A phenylalanine, with leucine and glutamate close by, offers an aromatic surface on the helical face of this target, a terpene synthase N-terminal domain-containing protein from the BOP clade. The binder is a 77-residue, three-helix minibinder. All structures and binding changes described here are computed, and none has been checked by experiment.

Target sequence: MVDKMHLVDAIQRLGIDHLFQEEISSTLSDINGSQFASNSLHEVALRFRLLRENGFWVSPDVFKIFKGEDGRFTDAISNEPRGLLSLYNGAHLLVHDETELVEAISFARDHLQSICDSSELKPPLADQVKRALDLPLPRAYKRMEALHYMFEYGQEEGHIVVLLDLAKLEFNLLQHVHLKELKSFSQYASFLDIYTYTK

Starting binder: SEKEKLKKIILKELSKAEKIIEEEAKKNSTKKEKKEVSNEVKEILVSLQDGFLELGDEEVLRKFIEFSVKYIKPFIF

Computed backbone of the complex, before any changes:
Amino acid sequence: MVDKMHLVDAIQRLGIDHLFQEEISSTLSDINGSQFASNSLHEVALRFRLLRENGFWVSPDVFKIFKGEDGRFTDAISNEPRGLLSLYNGAHLLVHDETELVEAISFARDHLQSICDSSELKPPLADQVKRALDLPLPRAYKRMEALHYMFEYGQEEGHIVVLLDLAKLEFNLLQHVHLKELKSFSQYASFLDIYTYTK
Amino acid sequence: SEKEKLKKIILKELSKAEKIIEEEAKKNSTKKEKKEVSNEVKEILVSLQDGFLELGDEEVLRKFIEFSVKYIKPFIF
Repeated sequence: MVDKMHLVDAIQRLGIDHLFQEEISSTLSDINGSQFASNSLHEVALRFRLLRENGFWVSPDVFKIFKGEDGRFTDAISNEPRGLLSLYNGAHLLVHDETELVEAISFARDHLQSICDSSELKPPLADQVKRALDLPLPRAYKRMEALHYMFEYGQEEGHIVVLLDLAKLEFNLLQHVHLKELKSFSQYASFLDIYTYTK
Repeated sequence: SEKEKLKKIILKELSKAEKIIEEEAKKNSTKKEKKEVSNEVKEILVSLQDGFLELGDEEVLRKFIEFSVKYIKPFIF
């Protein structure tokens, strides 16, 4: 499940989700219908965002495990920048009267800002946090996010090279300068061999 | 023109590869049969490699993207 969430997130942030509409819809429907339990703020918040962005209702109560008896977010997650980033982005999908998500935005913003001020983050996460604090992911222009994320995705562990290549091609379809990035046709063929023979 | 001839050849070969994949998707193929189809598609793509890079044509690029998506889908989802 987590691998499928990361796949859908990457495809959406790369700006190529229109090429995989049926597969994404089916995958998110399966994620919505499956049992999910995680102690990771990142995984819980990512699931929340992906489902809400795609018309599935997810209660803010999913975040209760990260709160203490006082109903406030605990310090245990206050220095987890990836999880805080996912919470910040997910909470911006709040609807009317969801004060729990307003609180989540404030908590994530304050702690992400503190982490940025201490200069503890390294690229690409540092850039992703700064970008989100300026304009959260749900409010970002899709094409601008794709431009930024194309330079970041290749640094992620387990990234799928062909998806990055497709994103570059799709983004720069009317610009000839980027065709060299598909020069690795043999790399694409090697990707096909890996998926065909190891599955 | 030479570019138009090359473009027609590339589009024809991409359509051939697409048909091969579509026919494979309709079958309950063995691992051996799937490998044979994958090798045939790979050979078509390798034969077009220099043409893609030299031509830079928008229609060819769109078709290549469409093909890549169709081929990838069953392996990543």

At the start, binder V69, K73 and F77 gather around that phenylalanine, target F20, while binder helix 2 lies against target residues from F185 to Y197. Each mutant is made from the best binder so far, called the parent, and is compared with it.

## Mutant 1: L45V

What does L45V, a shorter hydrophobic side chain in helix 2, do?

Prediction: The ranking is essentially unchanged, and the parent stays. Leucine rests on target F185, whereas valine has no steady partner. The binder shifts, bringing its I65 against target L19 and its I76 against L163 while its F77 leaves I24, so gains may offset losses.

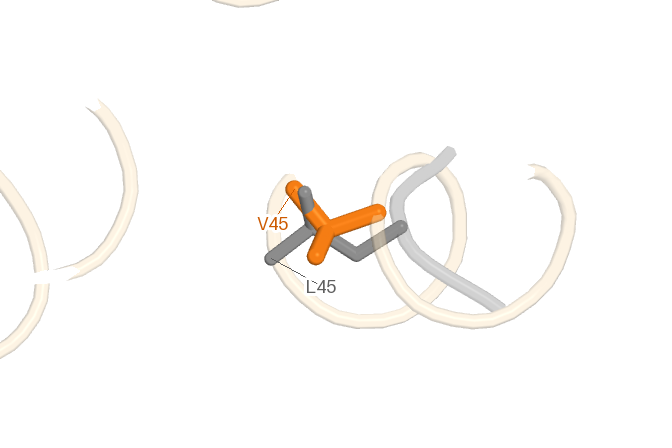
L45V with the old binder laid onto the new pose, old side chain gray and new one orange; target residues, blue in close-ups, are too distant to draw here. The close-ups each come from a single predicted structure, whose polar contacts are dashed; the text counts only contacts that most of the models share.

## Mutant 2: V69I

How does V69I, one extra carbon in helix 3, fare?

Prediction: It ranks worse and is dropped. Valine nestles among target L19, F20 and L166, a spot that may be too snug for isoleucine. The mutant cannot be placed reliably on the target, so crowding is only an inference.

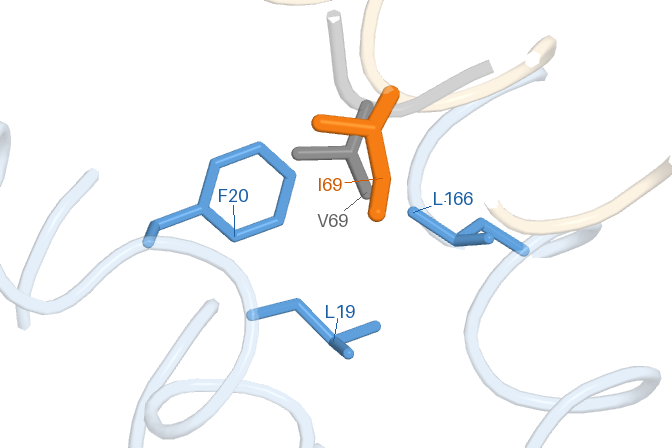
V69I with target L19, F20 and L166.

## Mutant 3: R62M and F75D

What follows from combining R62M and F75D in helix 3?

Prediction: The pair is disfavored by the calculation. In the parent, R62 lies against target L173, and F75 against Y195 and K199. The mutant's placement is uncertain. Trading an aromatic ring for a small acid could cost packing, but either mutation may be responsible.

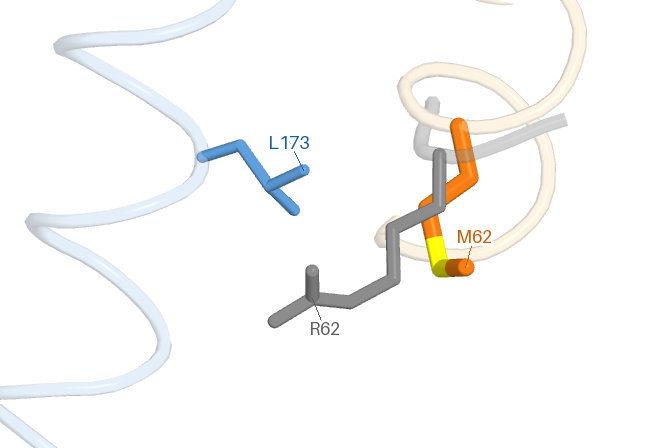
R62M with target L173.

## Mutant 4: V46P

How does helix 2 respond to V46P?

Prediction: The mutation is computed to be unfavorable. Valine only grazes target F185, and the mutant has no dependable pose. Proline lacks the backbone NH needed for a helical hydrogen bond, so a distorted helix is a likelier cause than a lost contact.

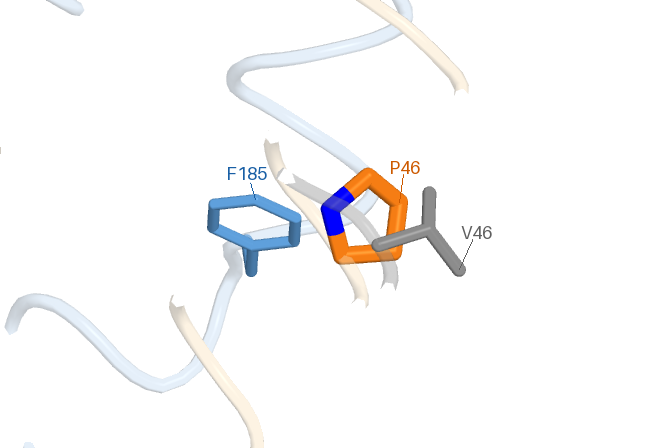
V46P laid onto the parent's pose, with target F185.

## Mutant 5: F67V

What happens when F67V removes a ring from helix 3?

Prediction: This mutant ranks better and becomes the parent. Neither side chain holds a lasting target contact. The pose moves, with binder I65 gaining target L19 and binder F77 losing I24. Both changes also accompanied the neutral L45V, so the contacts do not explain the gain.

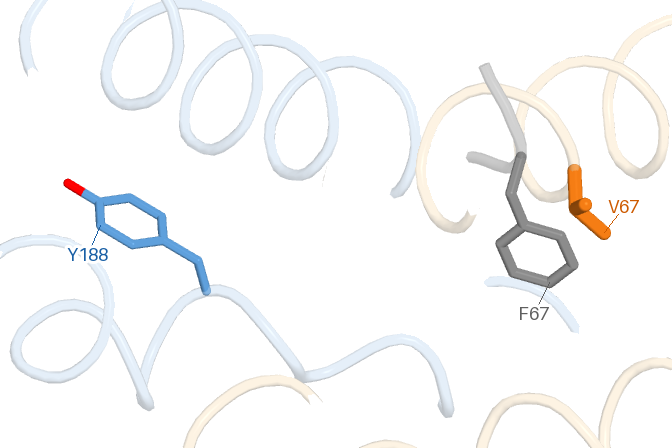
F67V with target Y188.

## Mutant 6: E2K

Does the charge reversal E2K in helix 1 matter?

Prediction: It ranks level with the parent and is not kept. Binder L61 gains target L169 as the pose adjusts, but neither glutamate nor lysine at position 2 engages the target, which probably leaves the charge little to act on.

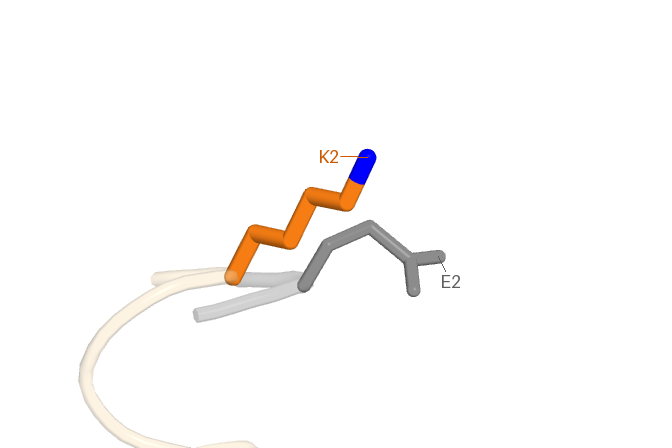
E2K, with no target residue near enough to draw.

## Mutant 7: K35F and L55V

What is the effect of K35F with L55V, both in helix 2?

Prediction: The calculation disfavors them. In this parent neither position touches the target steadily, and the same holds after mutation. The binder moves, however, and its I76 loses a backbone hydrogen bond to target K4. The cost seems indirect and cannot be assigned to one mutation.

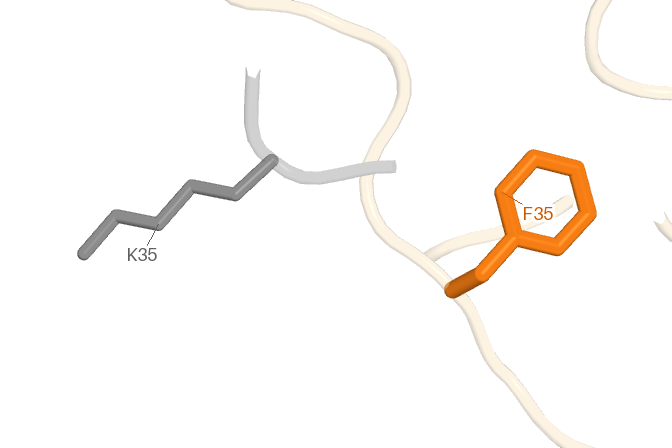
K35F with the old binder laid onto the new pose and no target residue in range.

## Mutant 8: K35I and L61M

How do K35I in helix 2 and L61M in helix 3 compare with the parent?

Prediction: They come out about even, and neither is retained. Position 35 still has no partner. Despite a shift in pose, methionine covers target L173 as leucine did, suggesting that either hydrophobic side chain serves there.

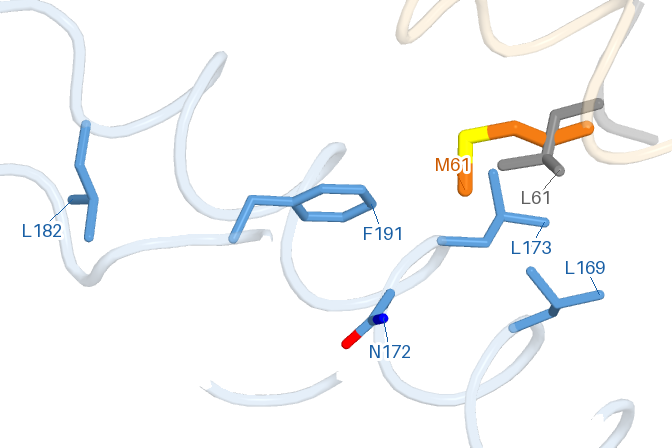
L61M with target L169, N172, L173, L182 and F191.

## Mutant 9: F52I and P74K

What comes of pairing F52I in helix 2 with P74K in helix 3?

Prediction: The mutant ranks far better and is the new parent. Binder I52 packs against target L169, where phenylalanine made no stable contact. In the shifted pose, binder K42 meets target V162, and binder Q49 both touches and hydrogen-bonds to D165. Binder I65 gives up target L19 and L169.

Position 74 has no steady contact before or after, though replacing proline may make helix 3 more regular. The two contributions cannot be separated.

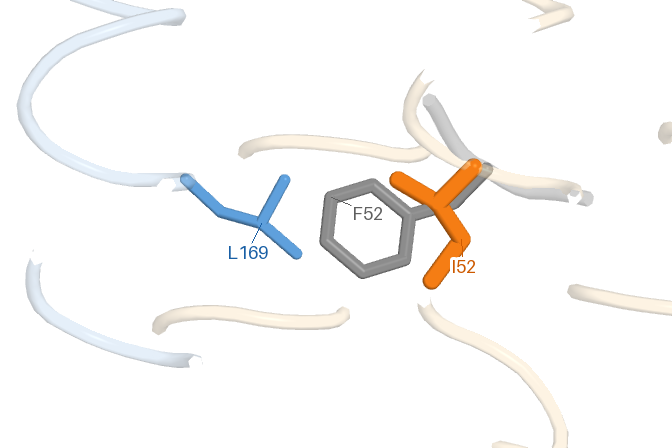
F52I with target L169, the old binder laid onto the new pose.

## Mutant 10: Q49R and F64G

Where do Q49R in helix 2 and F64G in helix 3 leave the design?

Prediction: The pair is favored by the calculation and carried forward. Arginine stays against target D165 and replaces glutamine's hydrogen bond with a salt bridge. Binder F64 covered target D165 and L169, while glycine merely brushes L169.

Binder L53, L61 and I65 gain target K168, N172 and L169, respectively. Removing the ring may let these neighbors settle closer, although neither mutation is tested alone.

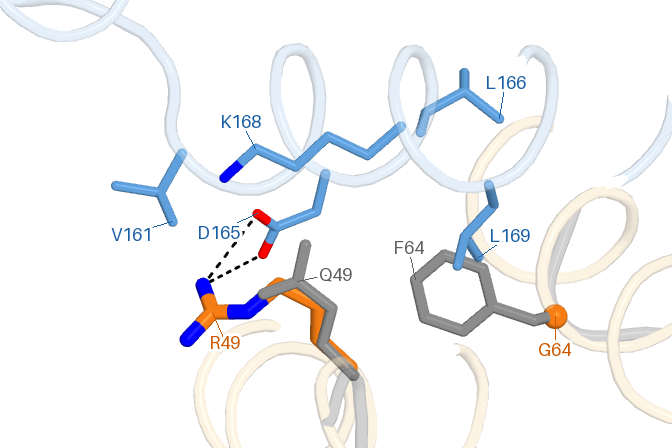
Q49R and F64G with target V161, D165, L166, K168 and L169.

## Mutant 11: G56S

What does G56S do in the loop between helices 2 and 3?

Prediction: It is computed to be neutral, so glycine stays. Serine preserves the backbone hydrogen bond to target H176 and adds a hydrogen bond to N172. A new polar contact may do little more than replace bonds to water.

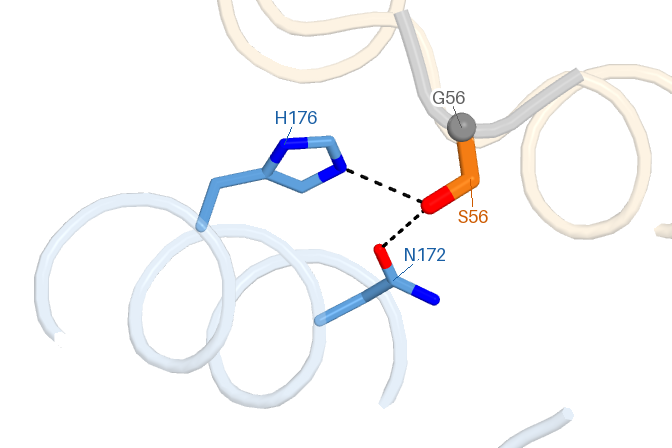
G56S with target N172 and H176.

## Mutant 12: L45P and D57S

How does L45P in helix 2 fare alongside D57S in the following loop?

Prediction: The mutant ranks far worse. Proline contacts target V162, which leucine only skimmed, and position 57 remains unengaged. Helix 3 gains contacts with target L166 and V162, but binder K42 loses V162, R49 loses its salt bridge to D165, and L53 loses N172. This pattern suggests that proline disturbs helix 2, though D57S may contribute.

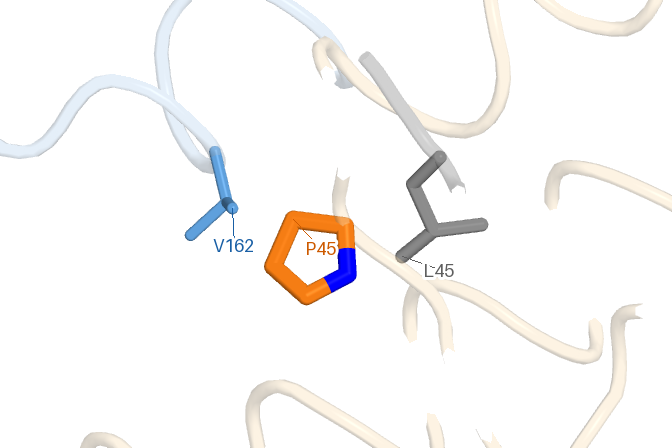
L45P with target V162.

## Mutant 13: L45K

What about L45K, a charged side chain at the same position?

Prediction: It is computed to be strongly unfavorable. Leucine's light touch on target V162 disappears, binder K42 also leaves V162, and R49 parts from target D165. Binder I72 gains target L166, but binder E13 comes near the like charge of D165.

Since valine was tolerated in an earlier parent, position 45 may need a hydrophobic residue that supports helix 2, even with little target contact of its own.

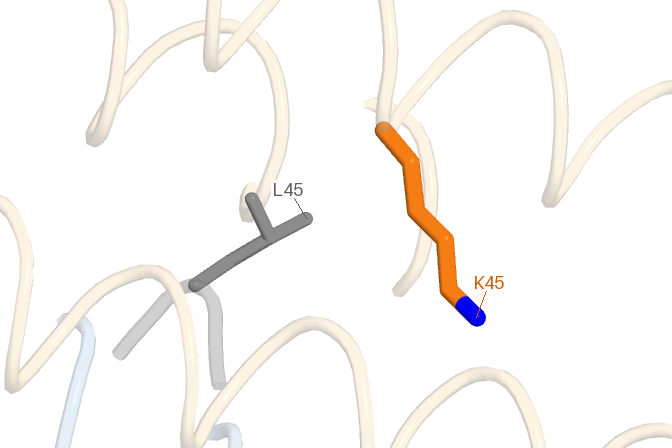
L45K with the old binder laid onto the new pose and no target residue close enough to show.

## Mutant 14: S68M

Does the longer side chain of S68M in helix 3 change the ranking?

Prediction: There is no clear difference, and serine remains. Serine touches target L166, while methionine reaches V162, D165, L166 and L169. Binder R49 also ends up near target K168, and repulsion between these positive charges might cancel the extra packing.

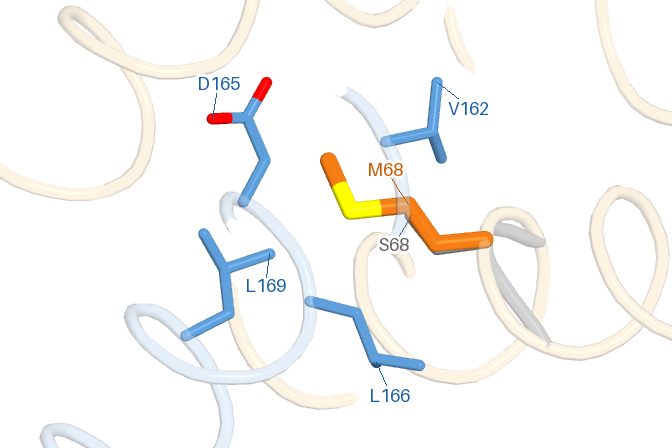
S68M with target V162, D165, L166 and L169.

## Mutant 15: R49Q and E59K

What if R49Q restores glutamine in helix 2 while E59K reverses a charge in helix 3?

Prediction: The mutant ranks about the same and is not adopted. Glutamine exchanges the salt bridge for a hydrogen bond to the backbone of target D165, and lies against D165 and L169. Binder L53 loses target K168, and position 59 has no partner in either form. The salt bridge therefore seems replaceable, unless E59K masks its loss.

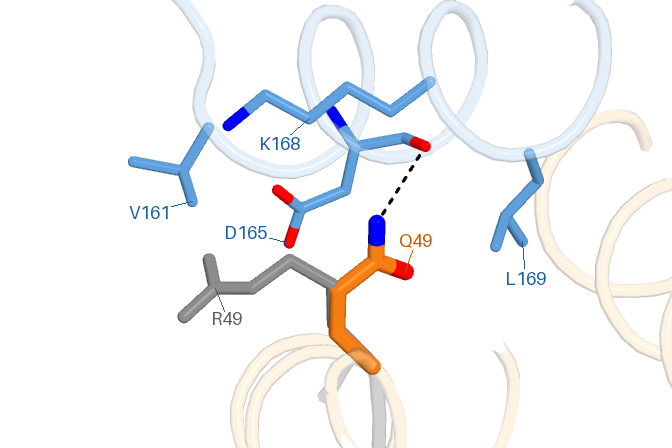
R49Q with target V161, D165, K168 and L169.

## Mutant 16: I72S

What results from I72S, a small polar residue in helix 3?

Prediction: The calculation has no clear preference, so the parent stands. Isoleucine spans target F20, V162 and L163, of which serine keeps only F20. Binder I76 and F77 also lose their backbone hydrogen bonds to target K4. New contacts may compensate, as binder K42 and V46 reach target V161 and binder I76 reaches L163.

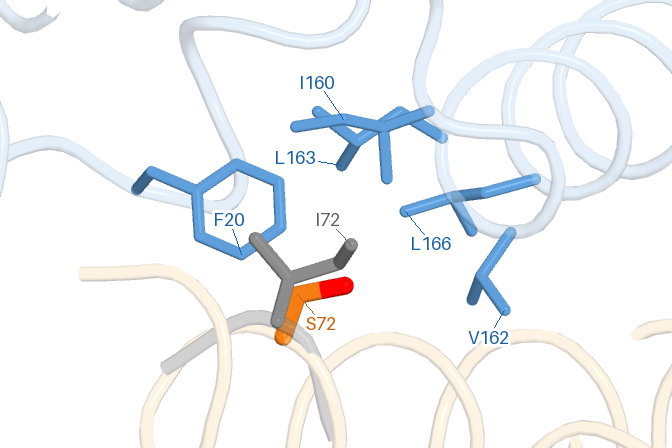
I72S with target F20, I160, V162, L163 and L166.

## Mutant 17: D57N

How does removing a loop charge with D57N affect the design?

Prediction: The ranking holds steady, and aspartate is kept. Neither of these similarly shaped side chains has a persistent target contact, which fits a charge that matters little here.

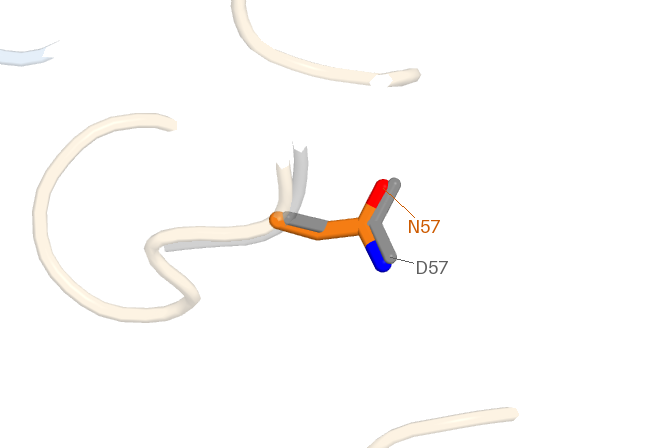
D57N, with no target residue near enough to draw.

## What the target wants

The best design is mutant 10, carrying Q49R, F52I, F64G, F67V and P74K. It ranks far better than the start, and its interface is predicted with confidence.

Final binder: SEKEKLKKIILKELSKAEKIIEEEAKKNSTKKEKKEVSNEVKEILVSLRDGILELGDEEVLRKGIEVSVKYIKKFIF

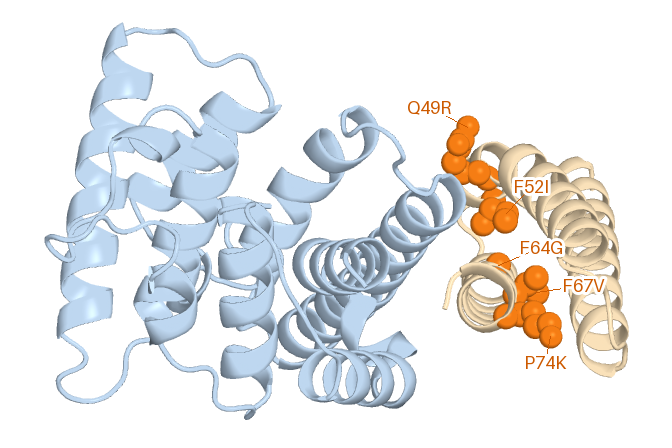
The final complex, with the target pale blue, the binder pale orange and side chains that differ from the start as orange spheres.

The predictions favor hydrophobic cover over two neighboring patches. Binder I52, L53, L61 and I65 surround target L169, with L61, R62 and I65 also meeting L173. Binder V69, I72 and F77 cluster on target F20, and I76 and F77 extend to L7. Aliphatic side chains do most of this work. Valine is preferred to isoleucine at 69, whereas methionine at 61 and even serine at 72 appear tolerated.

Polar contacts border these patches. Binder R49, E58 and K73 form modelled salt bridges with target D165, K180 and E23, although a hydrogen-bonding glutamine also seems to serve at 49. Backbone hydrogen bonds link binder G56 to target H176, and the binder's last two residues to K4.

The calculation also favors valine over phenylalanine at 67, isoleucine at 52 together with lysine at 74, and glycine at 64 together with arginine at 49. It argues for keeping position 45 hydrophobic, and for avoiding proline in helix 2 and the pairs R62M with F75D and K35F with L55V. Extra contacts at 56 or 68 bring no predicted gain in binding, while keeping helix 2 seated along target V162, D165 and L169 appears to matter much more.